A leucine on the first helix of the target, a Fis family transcriptional regulator from a Bacteroidota bacterium, lies where the CDR loops of the starting nanobody converge. Every structure and outcome here is computed, and none is confirmed by experiment.

Target sequence: MMEVIALAGVVLSQASKLKENETVGKAVEGVIKWIGSALGKPSAREKLQQIEANQQVEDNVNSIKANLEFVLEDNQALQSQLAAKLEELQNLMQKEGIPMPSKTNTMNITGNENIGFQDINAQGNINITR

Starting nanobody: QVQLQESGGGLVQAGGSLRLSCAASGTSILFSTAGWYRQAPGKEREFVATIDFQDITKYADSVKGRFTISRDNAKNTVYLQMNSLKPEDTAVYYCAVRSVLRPEEVYWGQGTQVTVSS

Predicted complex (target, then binder):
């Protein structure tokens, strides 16, 4: 259950970028709509709209994750529904060749930039912990 | 039907390098934790490396600095780059995948032999 909510949080954090693809974007909208319905609060819907608008994404995603923890606790049916929505998204992302954006610099490195694509000093500090 | 197919094993001299691949079919690795495990003759299977859906990696102490786990989500494939190989790395290497969406289901490959000669 905790991993599914963590995964939903990553999807929400990347929602504006994932929606750049029309097909994947529809699946992302499906996840967002489901979350809004499951939480059932105008304030949750407002925060989801802000996430889609790339506004205060970190704070809003953290709030949504906390609400999901309370709503999904001891509710296997809702947990299964969220997993199903995320599975639909996963399958479409795979079909479209769209990677999940990474928290590490490794995904930025594979972006194939022709410039000095990362500062060694910045990456050296990141090597300390994960 | 989920299948994991390892490749890239073989015989290599100490100090050499190999890259193992694990191609998944029937499931996506995108929302999964993938890993490599190994079993030497007469020993229990031991952890080597994992990479989760956020690309966070973990390594056994015995391989840190020499091995690098990675994945290519577009190819649905997990890799293990093995450098500075030692005779002690000789083992059958197994790929494993576990989806965040179905965490009770762990899939294993059939293994690929890595033999490091002195």

Numbering runs sequentially along each chain and follows no antibody scheme. The target's leucine is L7, and with L86, L89, Q90, M93 and M100 it forms a largely nonpolar pocket around the binder's F31. The binder's F53 and V100 also lean on L7, while its R98 and R102 make salt bridges to target E3 and E87, respectively.

## Design 1: P103L

For the P103L variant, predicted binding to the target deteriorates. The CDR3 proline only grazes target E3, whereas leucine rests against it and the binder shifts. A nonpolar side chain offers a carboxylate little, and the loop may miss the stiffness of proline. The starting design remains the running best.

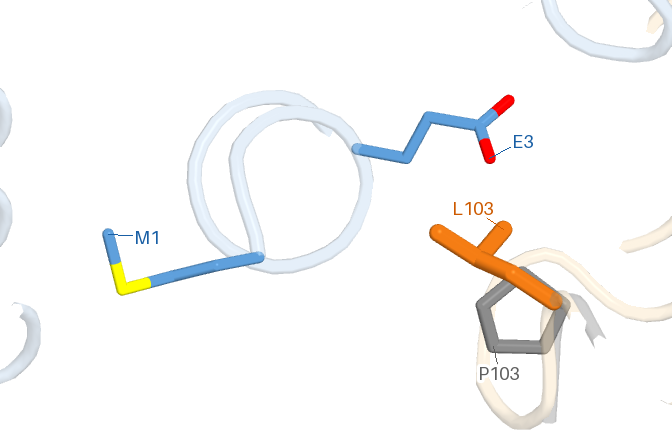
P103L beside target M1 and E3, with the old side chain gray, the new one orange and the target's residues blue. Throughout, dashed lines are the polar contacts of just the one model drawn; a bond that most other predictions lack is treated as absent in the text.

## Design 2: F31K

With F31K, binding is expected to fall sharply relative to the running best. In CDR1, F31 fills the pocket between target L7, L86, L89 and M93, and its backbone hydrogen-bonds to Q90. The lysine variant cannot be placed reliably, plausibly because burying a charge there costs too much.

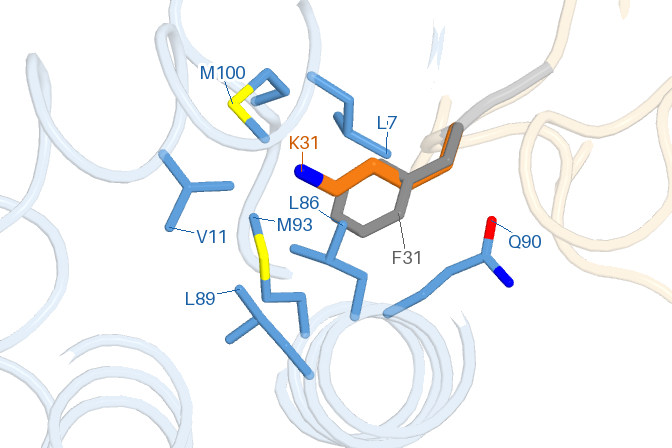
F31K overlaid on the earlier pose, among target L7, L86, L89, Q90 and M93.

## Design 3: Q54E

Variant Q54E shows essentially no change in predicted affinity. Either side chain at this CDR2 position lies against target V10, so the added charge seems tolerated. The binder moves, bringing its Y37 onto target F117 and its W108 onto I120, but to no net benefit, and Q54 stays.

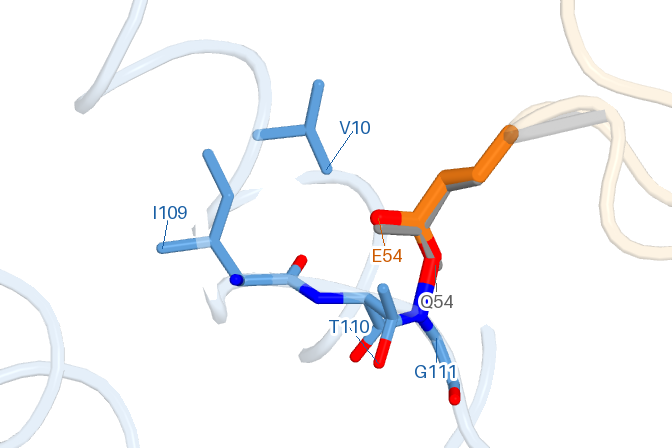
Q54E with target V10, I109, T110 and G111.

## Design 4: L30F and D55W

Computed against the running best, L30F with D55W is strongly negative for binding. L30 in CDR1 sits against target Q90, M93, P99 and M100, while D55 in CDR2 has no regular partner. With both enlarged, no dependable pose emerges. Crowding is possible, but I cannot say which substitution is responsible.

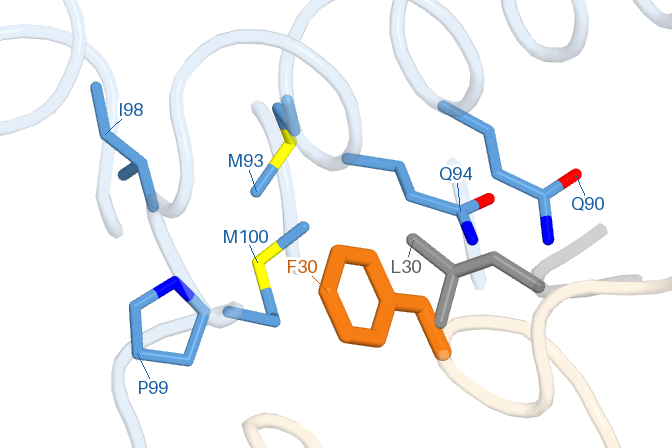
L30F near target Q90, M93, P99 and M100.

## Design 5: T50V and I56L

For the T50V and I56L pair, modelled binding improves. Neither CDR2 position held a consistent contact before; now V50 meets target F117 and L56 meets M107. Valine replaces threonine's hydroxyl with a methyl, which should suit an aromatic neighbour.

The binder also resettles, with Y37 on target I120, V106 on I126, and a hydrogen bond between the backbones of binder Q54 and target K103. The credit cannot be divided here, and both substitutions enter the running best.

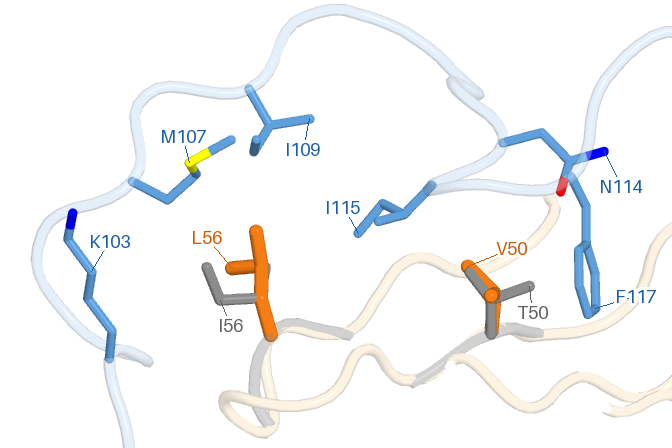
T50V and I56L with target K103, M107, I115 and F117.

## Design 6: Y59F

Once Y59F is introduced, binding is expected to stay level with the running best. This CDR2 residue makes no lasting contact with or without its hydroxyl. Binder L30 lets go of target M100, and V106 of I126, at no evident cost. Y59 is retained.

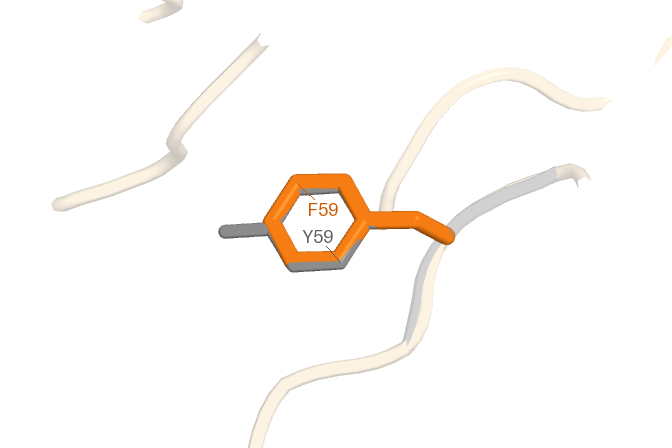
Y59F, with no target residue near enough to draw.

## Design 7: S28T and L56R

The S28T and L56R variant shows a large loss in predicted affinity. S28 in CDR1 touches target Q90 and hydrogen-bonds to Q94, and threonine does neither. Arginine gives up L56's contact with target M107, and the displaced binder loses its backbone bond to K103. Either the added branch at 28 or the charge at 56 could be to blame.

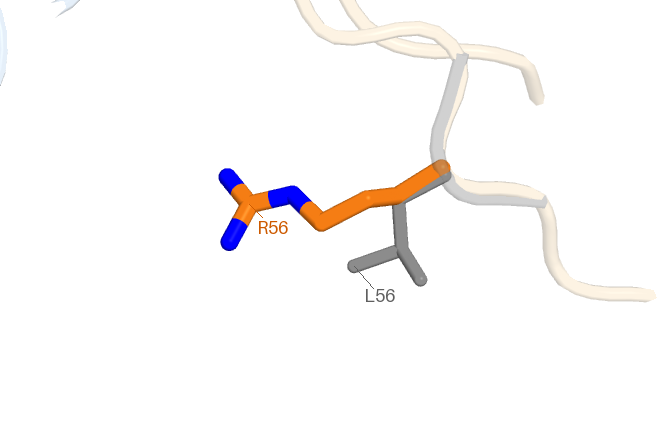
L56R, with no target residue within drawing distance.

## Design 8: F31L

The computed effect of F31L on binding is strongly negative. Leucine keeps the position nonpolar, yet the binder no longer finds a convincing seat. I infer that the pocket between target L7 and M93 needs the size and flat face of the ring as well as its hydrophobicity.

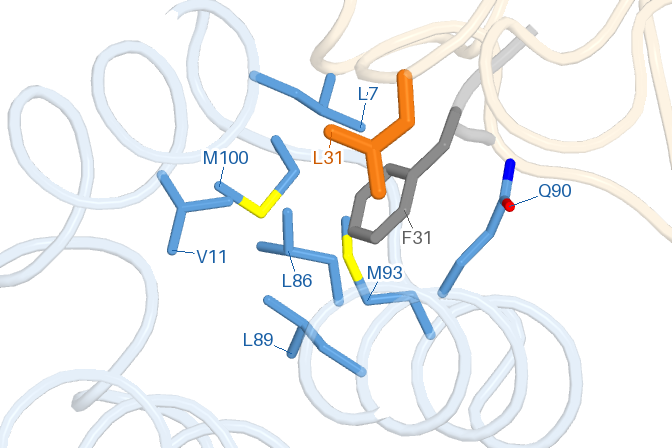
F31L among target L7, L86, L89, M93 and M100.

## Design 9: T33N

For T33N, binding is predicted to improve. Threonine in CDR1 rests on target F117; asparagine keeps that contact and adds a hydrogen bond to E3. Its amide reaches farther than the hydroxyl and is a good donor for a carboxylate, which probably explains the gain. Elsewhere, binder V100 picks up target V4, V106 moves from I126 to I120, and W108 leaves G124. N33 is carried forward.

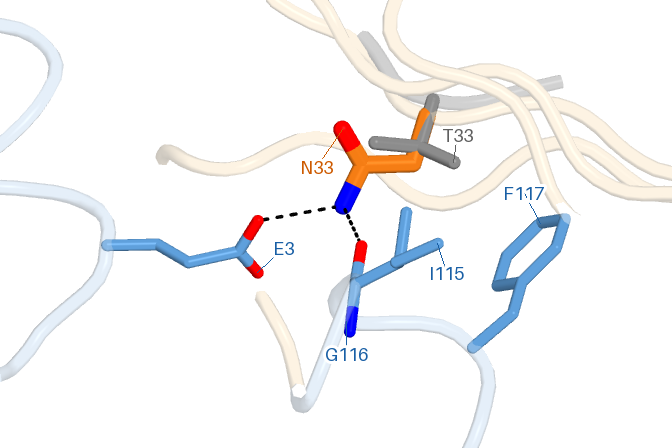
T33N with target E3, I115, G116 and F117.

## Design 10: D55I

With D55I, expected binding drops far below that of the running best. The aspartate by now hydrogen-bonds to target S102, which isoleucine cannot do. It settles on T104 instead, the pose changes, and binder Q54 and L56 both lose target K103. The damage may come from disturbing this whole stretch of CDR2.

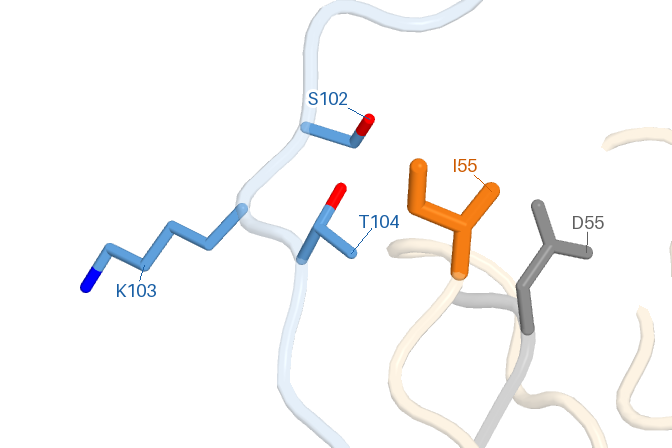
D55I beside target S102, K103 and T104.

## Design 11: L56K

Variant L56K brings a large loss in modelled affinity. Leucine lies against target K103 and I109, whereas lysine merely brushes N112. The binder slides toward new contacts on the first helix, and its S28 loses target Q90 and Q94. A positive charge probably sits poorly beside a lysine and an isoleucine, which would also fit the earlier design containing L56R.

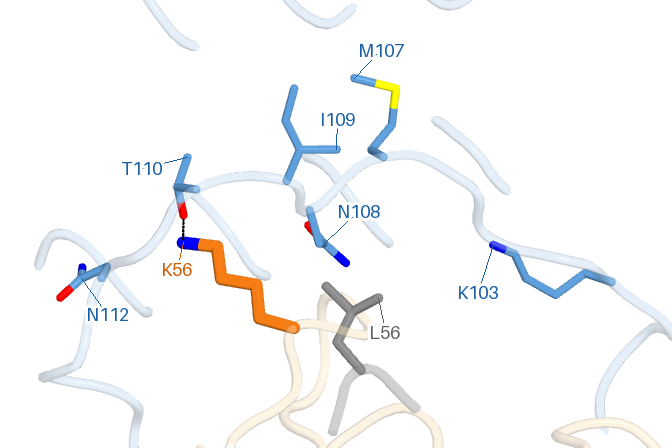
L56K near target K103, M107, I109 and N112.

## Design 12: F31M and V97S

Computed together, F31M and V97S are heavily unfavorable for binding. F31 occupies the L7 pocket, while V97 in CDR3 just skims target F117, and the variant has no trustworthy pose. Flexible methionine may be a poor stand-in for a ring, though the serine could contribute too.

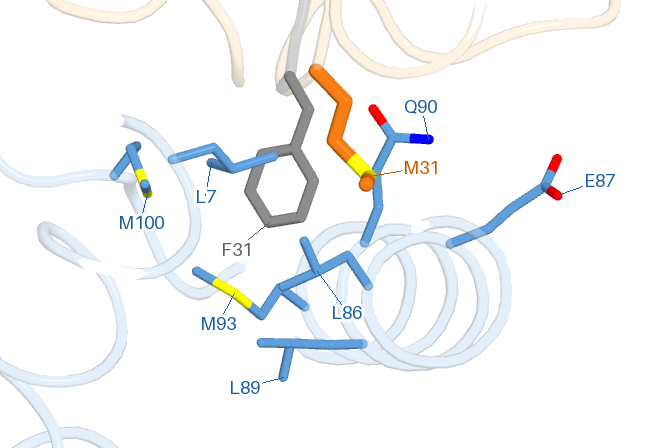
F31M overlaid on the earlier pose, among target L7, L86, L89, M93 and M100.

## Design 13: V97K

For V97K, predicted binding deteriorates severely. Lysine loses valine's glancing contact with target F117, which seems too little to explain the result. The binder also shifts: L101 gains target L7, but CDR2 loses its contact with I115 and its hydrogen bonds to S102 and K103. I suspect that valine helps support the binder's own loops.

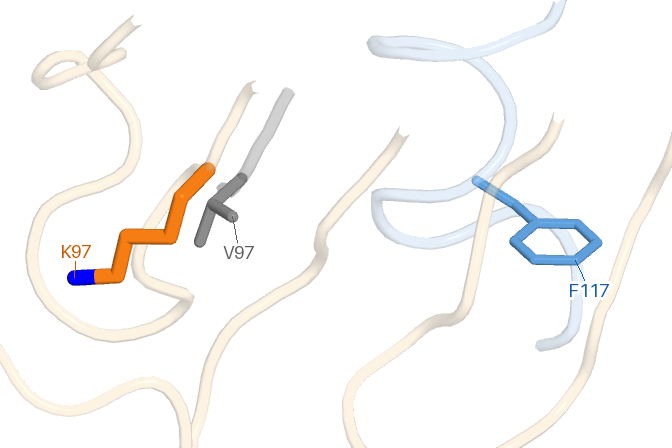
V97K next to target F117.

## Design 14: F53W

Once F53W is made, binding is expected to rise above that of the running best. Phenylalanine in CDR2 covers target A6 and L7. Tryptophan keeps both, extends to E3, V10 and M100, and hydrogen-bonds to E3. The indole seems well matched to a nonpolar patch with an acidic edge, offering a broader face and an NH donor.

Binder L30 loses target Q90, and D55 loses its bond to S102, so that bond appears dispensable in itself. W53 joins the running best.

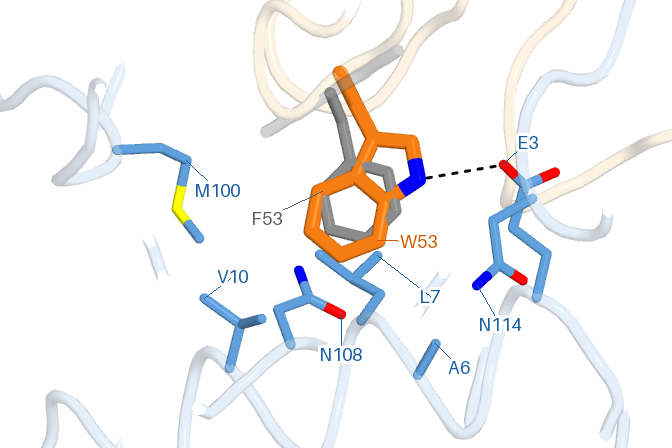
F53W with target E3, A6, L7, V10 and M100.

## Design 15: L56I

Variant L56I leaves predicted affinity about where it was. Leucine now only flanks target G111 and I115. Isoleucine reaches F117, but binder Y37 loses that residue, V50 loses I115 and L30 loses M100. L56 stays. This reversion hints that T50V mattered more in their shared gain, although the surroundings have since changed.

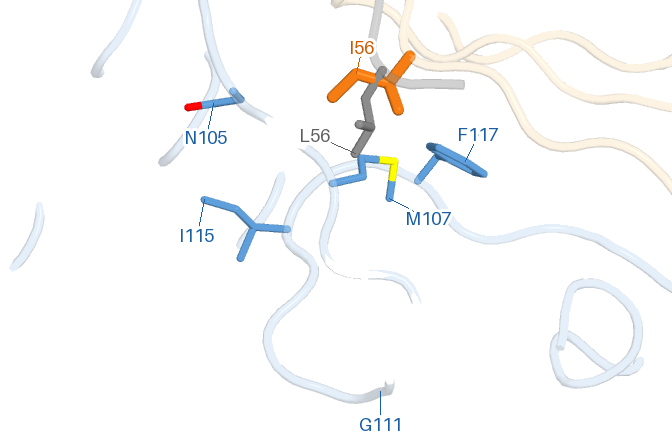
L56I near target M107, G111, I115 and F117.

## Design 16: L30Y

Computed against the running best, L30Y is negative for binding. Leucine lies on target M93 and M100; tyrosine keeps M93 but trades M100 for Q90 and Q94. Binder S28 stops packing against Q94, and framework N73 loses its backbone hydrogen bond to it, so the larger ring may be displacing useful neighbours.

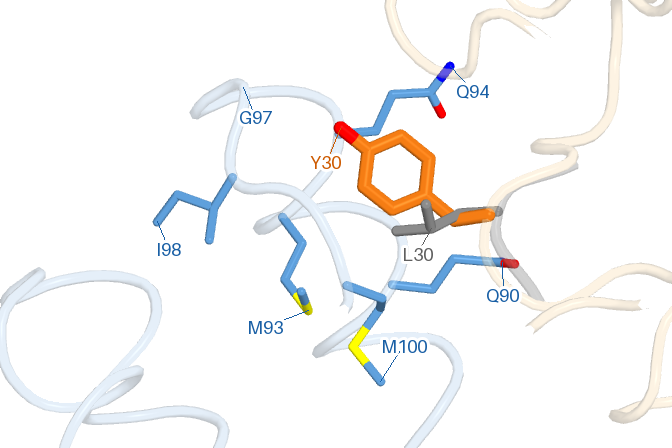
L30Y with target Q90, M93, Q94 and M100.

## Design 17: F31V and V50I

For F31V with V50I, modelled binding becomes far weaker. F31 had the L7 pocket and V50 had target I115 and F117, but the variant adopts no reliable arrangement. Valine probably underfills the pocket, in keeping with F31L, though the effect of V50I cannot be separated out.

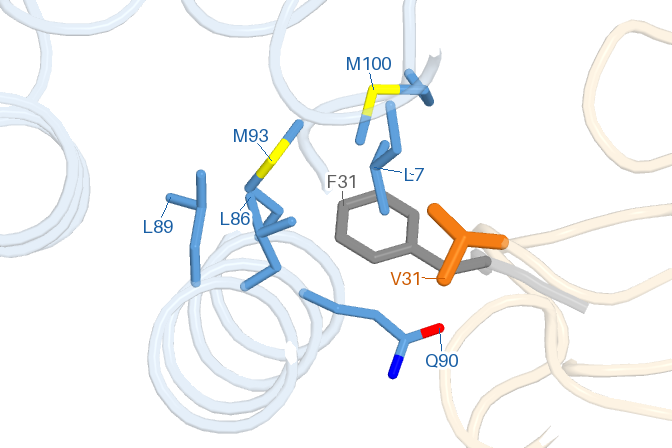
F31V among target L7, L86, L89, Q90, M93 and M100.

## The best design and what the target wants

The overall best is design 14, which carries T33N, T50V, F53W and I56L. It is predicted to bind far better than the start, with a confidently modelled interface.

Final sequence: QVQLQESGGGLVQAGGSLRLSCAASGTSILFSNAGWYRQAPGKEREFVAVIDWQDLTKYADSVKGRFTISRDNAKNTVYLQMNSLKPEDTAVYYCAVRSVLRPEEVYWGQGTQVTVSS

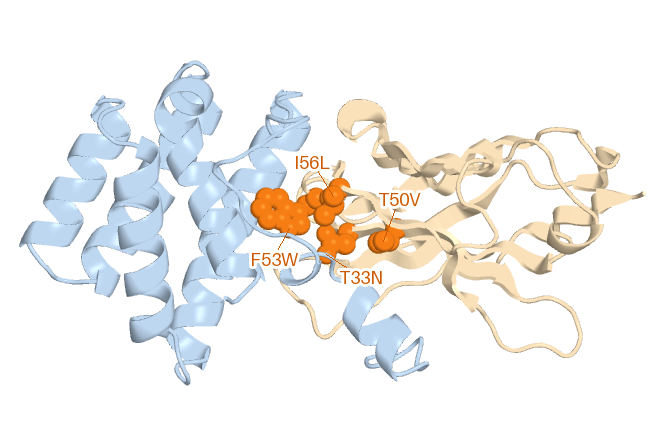
The whole final complex, with the target pale blue, the binder pale orange and the side chains that differ from the start as orange spheres.

The predictions favor aromatic anchors around target L7: phenylalanine at binder position 31 in the pocket between the helices, and tryptophan at 53 along the first helix. They also favor hydrogen-bond donors facing target E3, supplied by N33 and W53. Against target I115 and F117, a small nonpolar residue at 50 appears suitable, with binder Y37, A96 and R98 also gathering around F117. Either leucine or isoleucine serves at 56.

At the rim, the best model keeps binder S28 and N73 bonded to target Q94, L30 on the methionines, L101 on L86 and R102 paired with E87. Binder Q54 and K58 hydrogen-bond to target T110 and N112.

The predictions argue against replacing F31, even with leucine, and against lysine at 56 or 97, isoleucine at 55, tyrosine at 30 and leucine at 103. Several of these positions hardly touch the target, so sparse contact alone does not make a residue safe to change.